Designing a nanobody against a Bacillota protein

The nanobody covers a surface of strands, loops and a little helix, where exposed aromatic side chains lie beside acidic and polar ones. This surface belongs to the target, a large polyvalent protein associated domain-containing protein from Bacillota. All structures and binding effects here are inferred by computation, and none has been measured.

Target sequence: MKSTIVQSNSFEANRFKTISDFKDCMRWHGEVEFEWNGKNYSITHPDKISISEANKQETEKLCSTADEALEYKVGDDRLRDVITQVTVWSRTI

Starting nanobody: QVQLVESGGGSVQAGGSLRLSCAASGSIDSNYYYGWYRQAPGKQRELVAAINPDGDTLYADFVKGRFTISRDNAKNTVYLQMNSLKPEDTAVYYCKAFGLDRDTGRFIDSYWGQGTQVTVSS

Predicted complex (target, then binder):
């Protein structure tokens, strides 16, 4: 009988380890709830990739590609430059 | 309506310890996530530690084993035990609580405390 005493690491499982991981997520229409520097952001796929501050529709940008989404500003940073460091609270894929 | 009240901040010498508490006033779902954040003057607010409903924890790299987040669901309180404090830990520390919708995974509620000052003297 195998005894497993491991604290779940669901945070690391959600993290995008590379930009390619993020692009794969977008290719499969993954929805993402993440944060950077205390601000929450949402990615959805109504028709295009939608990225915004969570619950702030006026901050929405509609992107045709993951590369466009990676140019979105999260605070003072480009998402491309921090995507492997953001805290992902939830993602569908 | 929920209010988060932080306490336990103050001034300590380098190498000292502090224990921060964040109590939710009102009714808050035990399935909420909690996080501790800090902001020093002129800097961006940054995540220090987080804990999910299952008790999994996340720490920023700069913590390096010095801090421990924990939660007491019976008291709707989250704690940050801070050991081996350094002057660069000086900041206002904020508690955040937020929910994720169980069906969609989308953010629902989000609450911030007003912050508690931590000052570490060399």

Numbering runs sequentially along each chain and follows no antibody scheme. Target residues are always marked as such, and all others belong to the nanobody, whose binding loops are CDR1, CDR2 and CDR3. Each trial is compared with the working design, the best so far.

Q: What does Arg106Ser + Phe107Tyr in CDR3 do to the starting design?

A: Computed binding goes down sharply. Arg106 had a salt bridge to target Glu33, while Phe107 lay against target Glu33, Asn40, Ala54 and Trp89. Serine cannot supply that charge, which may matter, but the variant has no reliable placement to inspect.

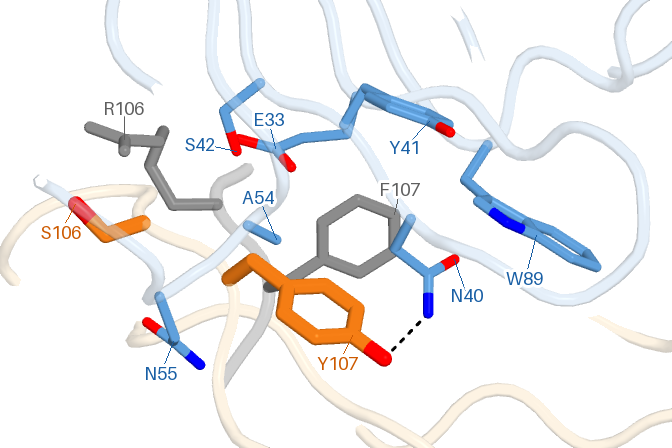
Arg106Ser + Phe107Tyr, with old side chains gray, new ones orange, and target residues, including Glu33 and Trp89, blue. Dashes in these pictures mark polar contacts in a single prediction; only those that persist from model to model count as bonds in the text.

Q: How does Thr57Leu + Leu100Val fare?

A: Computed binding falls a long way. Thr57 in CDR2 only grazed target Phe11, whereas Leu100 in CDR3 rested on target Trp89. The shorter valine might not reach that ring, though the modelled complex is too uncertain to tell.

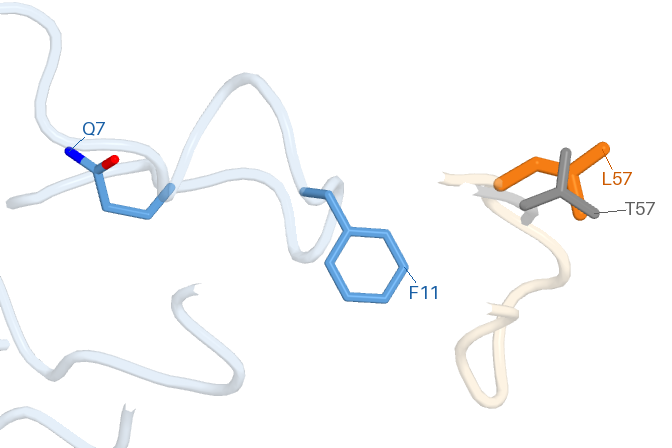
Thr57Leu beside target Gln7 and Phe11.

Q: What follows from Asn52Gln + Gly55Thr in CDR2?

A: Computed binding goes down. Asn52 hydrogen-bonded to target Ser10 and leaned on target Phe11, but the longer glutamine merely brushes that serine. Asp56 also loses its packing against target Phe11. Position 55 makes no lasting contact either way, though replacing a flexible glycine could reshape the loop.

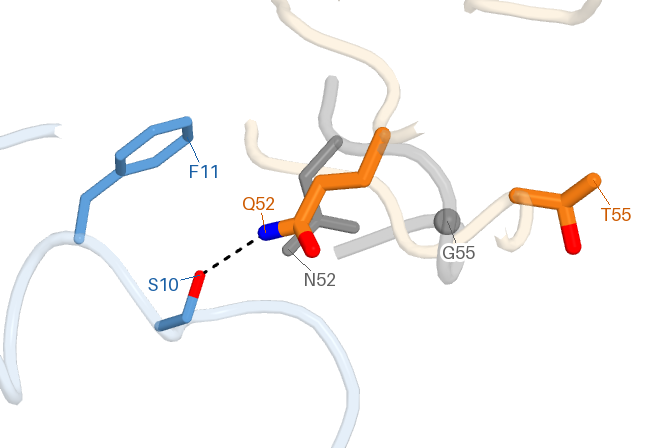
Asn52Gln + Gly55Thr with target Ser10 and Phe11.

Q: What about Leu58Phe in CDR2 + Phe98Leu in CDR3?

A: Computed binding goes up, and both mutations enter the working design. Phe58 keeps contact with target Phe11 but gives up target Thr87, while Leu98 still meets target Trp89. Asn52 and Asp56 trade their hydrogen bonds to target Ser10 for bonds to the backbone of target Asn9 and Phe11, respectively. Pairing two aromatic rings may help, but neither mutation is tested alone.

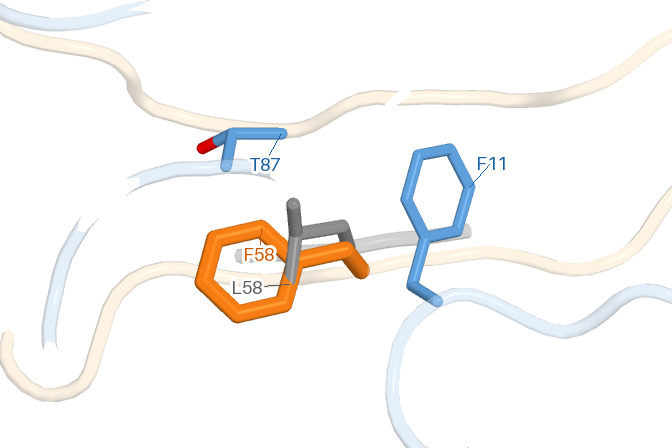
Leu58Phe near target Phe11 and Thr87.

Q: Where does Phe107Met + Ser110Glu in CDR3 lead?

A: The pair raises computed binding and is carried forward. Met107 still lies against target Asn40 and Ala54, but stops packing against target Glu33 and Asn55, and its backbone hydrogen bond moves from the former to the latter. Ile108 loses its own bond to target Asn55. Glu110, like the serine, hydrogen-bonds to target Asn40. These contacts do not readily explain the gain.

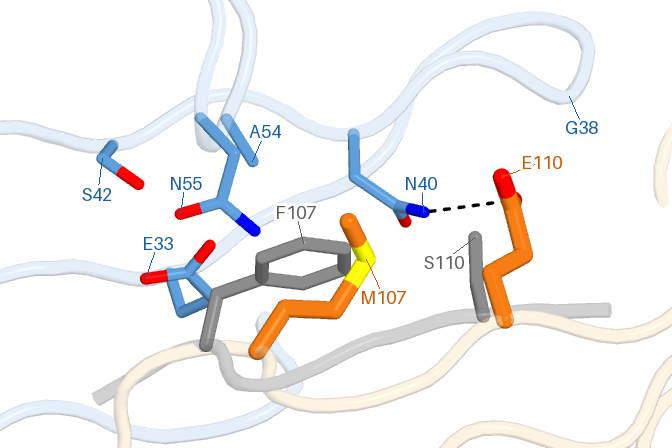
Phe107Met + Ser110Glu among target Glu33, Asn40, Ala54 and Asn55.

Q: What happens with Ile51Trp + Met107Tyr?

A: Computed binding rises, so the working design takes both. Tyr107 restores the backbone hydrogen bond to target Glu33 and sits against target Asn40, Ala54 and Asn55. A ring with a polar tip plausibly suits this mostly polar patch. Position 51 in CDR2 hardly reaches target Phe11 before or after, but an indirect contribution remains possible.

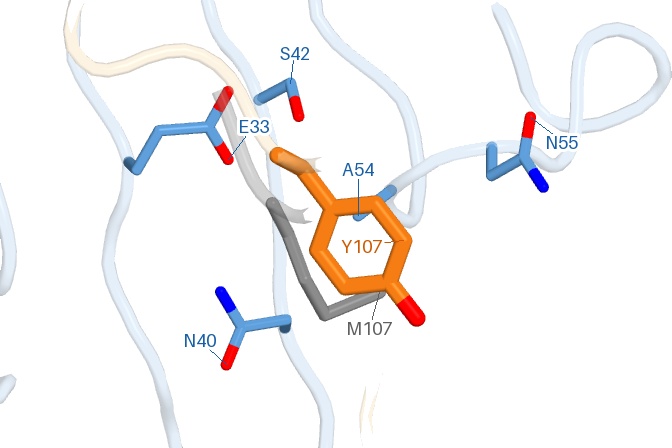
Met107Tyr with target Glu33, Asn40, Ala54 and Asn55.

Q: How does the design respond to Asn52Arg + Tyr107Lys?

A: Computed binding drops steeply, and no dependable complex emerges. Asn52 bonded to the backbone of target Asn9, and Tyr107 covered the patch around target Ala54. Long, positively charged side chains probably replace neither a compact amide nor a flat ring well.

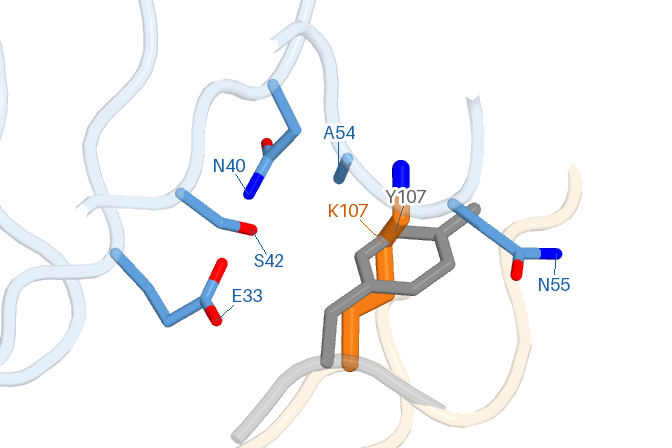
Tyr107Lys laid onto the earlier design's pose, near target Glu33 and Ala54.

Q: What is the effect of Tyr107Leu + Glu110Thr?

A: There is a large fall in computed binding. Leu107 keeps the backbone bond and lies against target Glu33 and Asn40, but lets go of target Ala54 and Asn55. Position 110 only skims target Asn40 in either form. Asn52 and Asp54 lose their hydrogen bonds to target Asn9, and new contacts from Asp56 and Lys96 apparently cannot compensate.

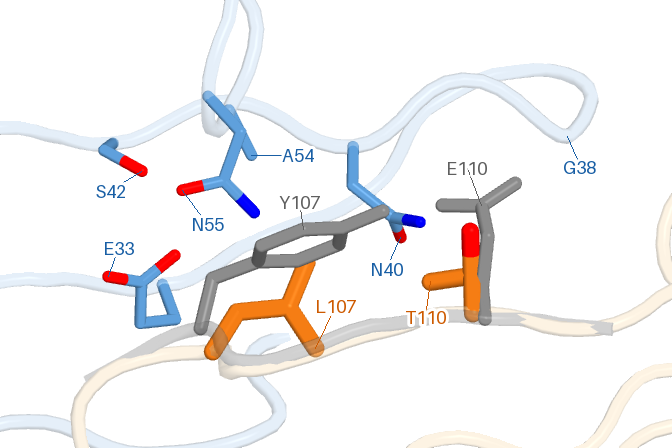
Tyr107Leu + Glu110Thr beside target Glu33, Asn40, Ala54 and Asn55.

Q: And Tyr34Ser + Tyr107Gly?

A: Computed binding goes far down, leaving the nanobody's position uncertain. Glycine removes the ring that met target Asn40, Ala54 and Asn55. Tyr34 in CDR1 scarcely contacted target Trp89, but it may support the nanobody's own fold.

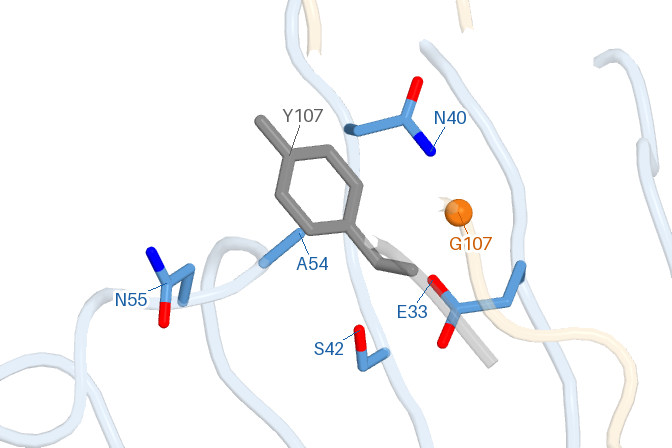
Tyr107Gly overlaid on the earlier design's pose, with target Asn40, Ala54 and Asn55.

Q: What comes of Phe58Tyr + Leu98Ser?

A: The pair lowers computed binding greatly and yields no trustworthy structure. Phe58 rested on target Phe11, and Leu98 on target Trp89. Both mutations bring hydroxyls to greasy contacts, and serine also covers less surface, so either could be responsible.

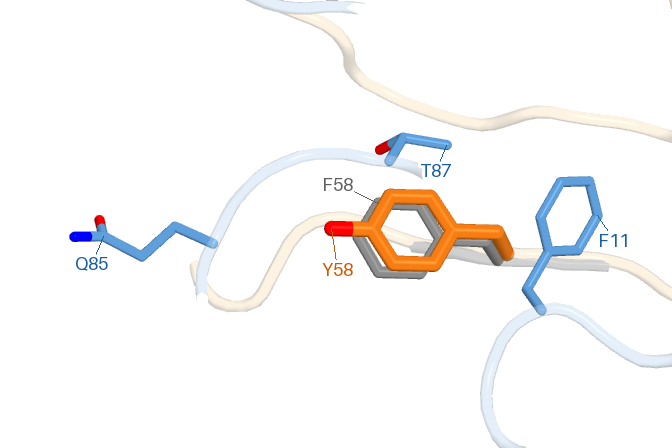
Phe58Tyr placed on the earlier design's pose, near target Phe11 and Thr87.

Q: How does Lys96Arg + Arg106Tyr in CDR3 turn out?

A: Computed binding goes down heavily. Arg96 preserves the salt bridge to target Glu35 but lacks lysine's hydrogen bond to target Asn40. Arg106, by now paired with target Glu31, gives way to a tyrosine that hydrogen-bonds to and leans on that residue. Neutral contact may be a poor substitute for a charge pair. Asp56 also slips off target Ser10.

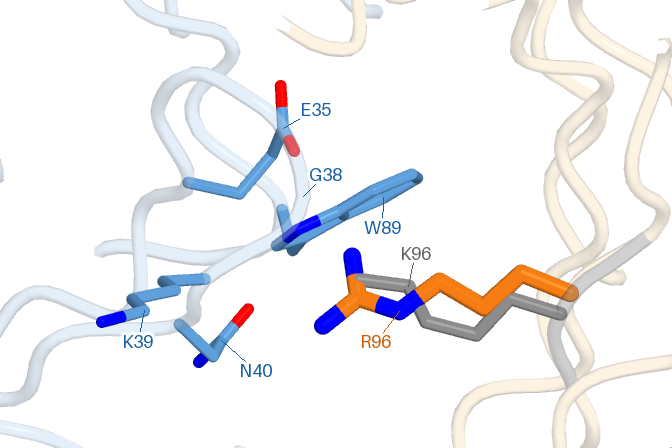
Lys96Arg with target Glu35, Gly38 and Asn40.

Q: What does Phe58Ile + Leu100Asp bring?

A: Computed binding plunges, with no convincing placement on the target. Isoleucine removes the ring that met target Phe11, and aspartate puts a charge where leucine touched target Trp89. Burying that charge on an acidic surface is likely to be costly.

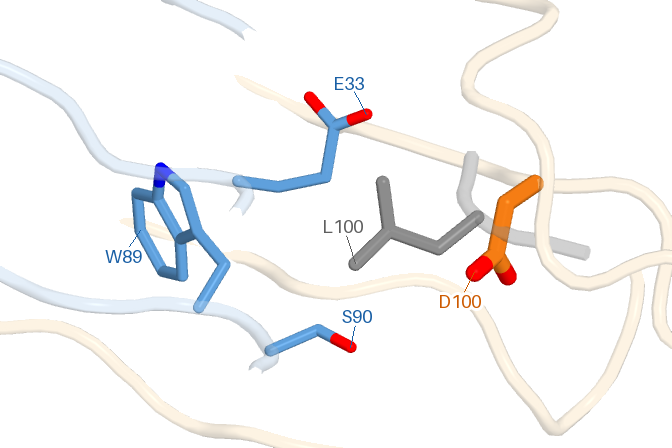
Leu100Asp laid onto the earlier design's pose, beside target Glu33, Trp89 and Ser90.

Q: What if CDR2 receives Ala50Arg + Asp56Leu?

A: Computed binding is much lower, and the complex cannot be modelled reliably. Ala50 nestled against target Phe11 and Trp89, where arginine probably lacks room. Leucine, meanwhile, has no side-chain oxygen to take over Asp56's hydrogen bond to the backbone of target Phe11.

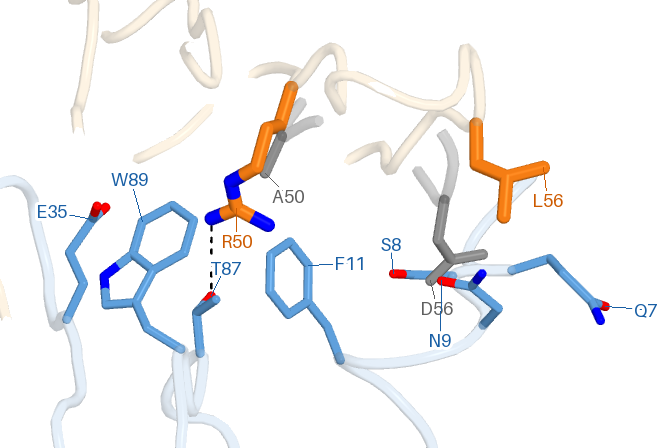
Ala50Arg + Asp56Leu among target Asn9, Phe11 and Trp89.

Q: How about Ala50Asp + Phe58Ile?

A: Computed binding sinks markedly, and no clear binding arrangement appears. Aspartate introduces charge where alanine met target Phe11 and Trp89, presumably a poor match. However, position 58 loses its ring too, so the causes cannot be separated.

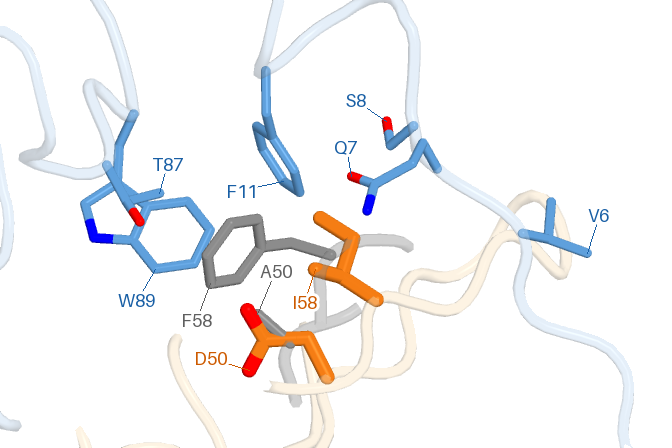
Ala50Asp + Phe58Ile with target Phe11, Thr87 and Trp89.

Q: What results from Asp54Asn + Tyr107Phe?

A: Computed binding goes down by a wide margin. Position 54 in CDR2 loses its hydrogen bond to target Asn9. Phe107 settles against target Glu33 and Trp89, giving up the backbone bond and the packing on target Asn40, Ala54 and Asn55. Framework residues Gln44 and Trp112 also lose packing, suggesting that these small chemical changes shift the wider interface.

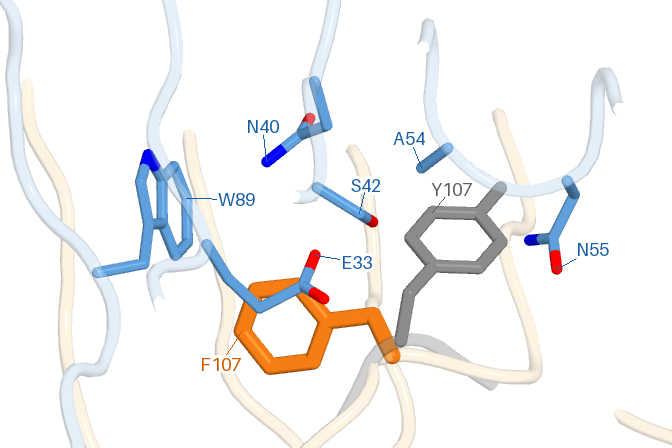
Tyr107Phe near target Glu33, Asn40, Ala54 and Trp89.

Q: How does Asp56Glu + Leu98Gln compare with the working design?

A: Computed binding goes down a great deal, and where the variant sits on the target is unclear. Asp56 lay against target Ser10 and Phe11 and hydrogen-bonded to the latter's backbone, while Leu98 rested on target Trp89. Glutamate keeps the charge but may be too long for that fit, and glutamine's polar amide may suit the ring less well than leucine does.

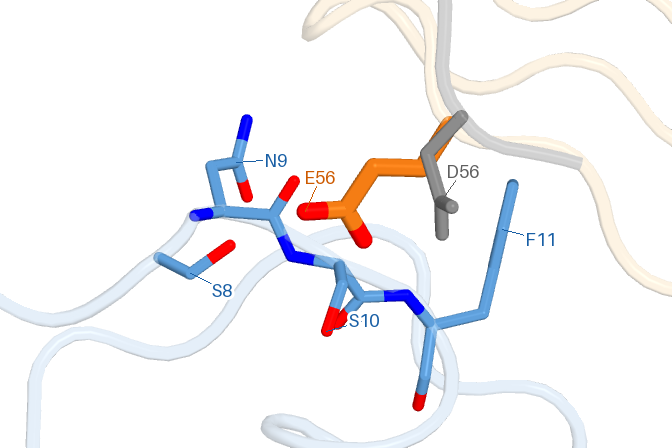
Asp56Glu overlaid on the earlier design's pose, beside target Asn9, Ser10 and Phe11.

Q: What does Tyr33Pro + Trp51Ile do?

A: Computed binding declines. Pro33 in CDR1 still meets target Trp89, and position 51 remains marginal to target Phe11. Packing is lost between Gln44 and target Asn37, and between Asp56 and target Phe11, so altered loop shape is one possible cause.

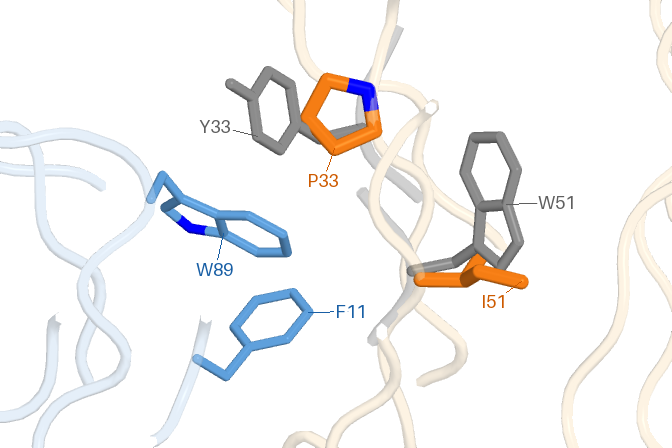
Tyr33Pro + Trp51Ile beside target Phe11 and Trp89.

The best design overall comes from the sixth trial and carries Ile51Trp + Leu58Phe + Phe98Leu + Phe107Tyr + Ser110Glu. Its computed binding is far above that of the start.

Final nanobody: QVQLVESGGGSVQAGGSLRLSCAASGSIDSNYYYGWYRQAPGKQRELVAAWNPDGDTFYADFVKGRFTISRDNAKNTVYLQMNSLKPEDTAVYYCKALGLDRDTGRYIDEYWGQGTQVTVSS

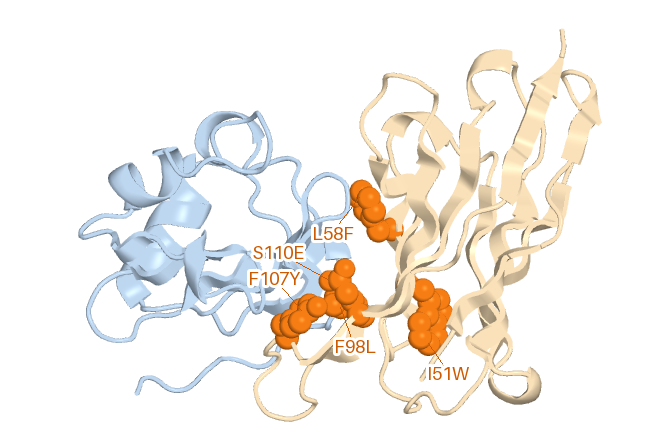
The whole final complex, with the target pale blue, the nanobody pale orange and side chains that differ from the start as orange spheres.

The predictions favor hydrophobic cover for target Phe11 and Trp89: a small Ala50 touching both, an aromatic Phe58 on the first, and Tyr33, Leu98 and Leu100 on the second. They also favor the short polar Asn52, Asp54 and Asp56 along target Asn9 to Phe11, positive Lys96 and Arg106 opposite target Glu35 and Glu31, and Tyr107 over target Asn40, Ala54 and Asn55. Framework residues Tyr37, Gln44, Leu47 and Trp112 complete the interface but are never varied.

Because mutations come in pairs, each preference is an inference. On that basis, the predictions argue against putting charged or small polar groups on the target's aromatic rings, crowding position 50, lengthening the polar side chains of CDR2, removing the charge at 106 or replacing the tyrosine at 107.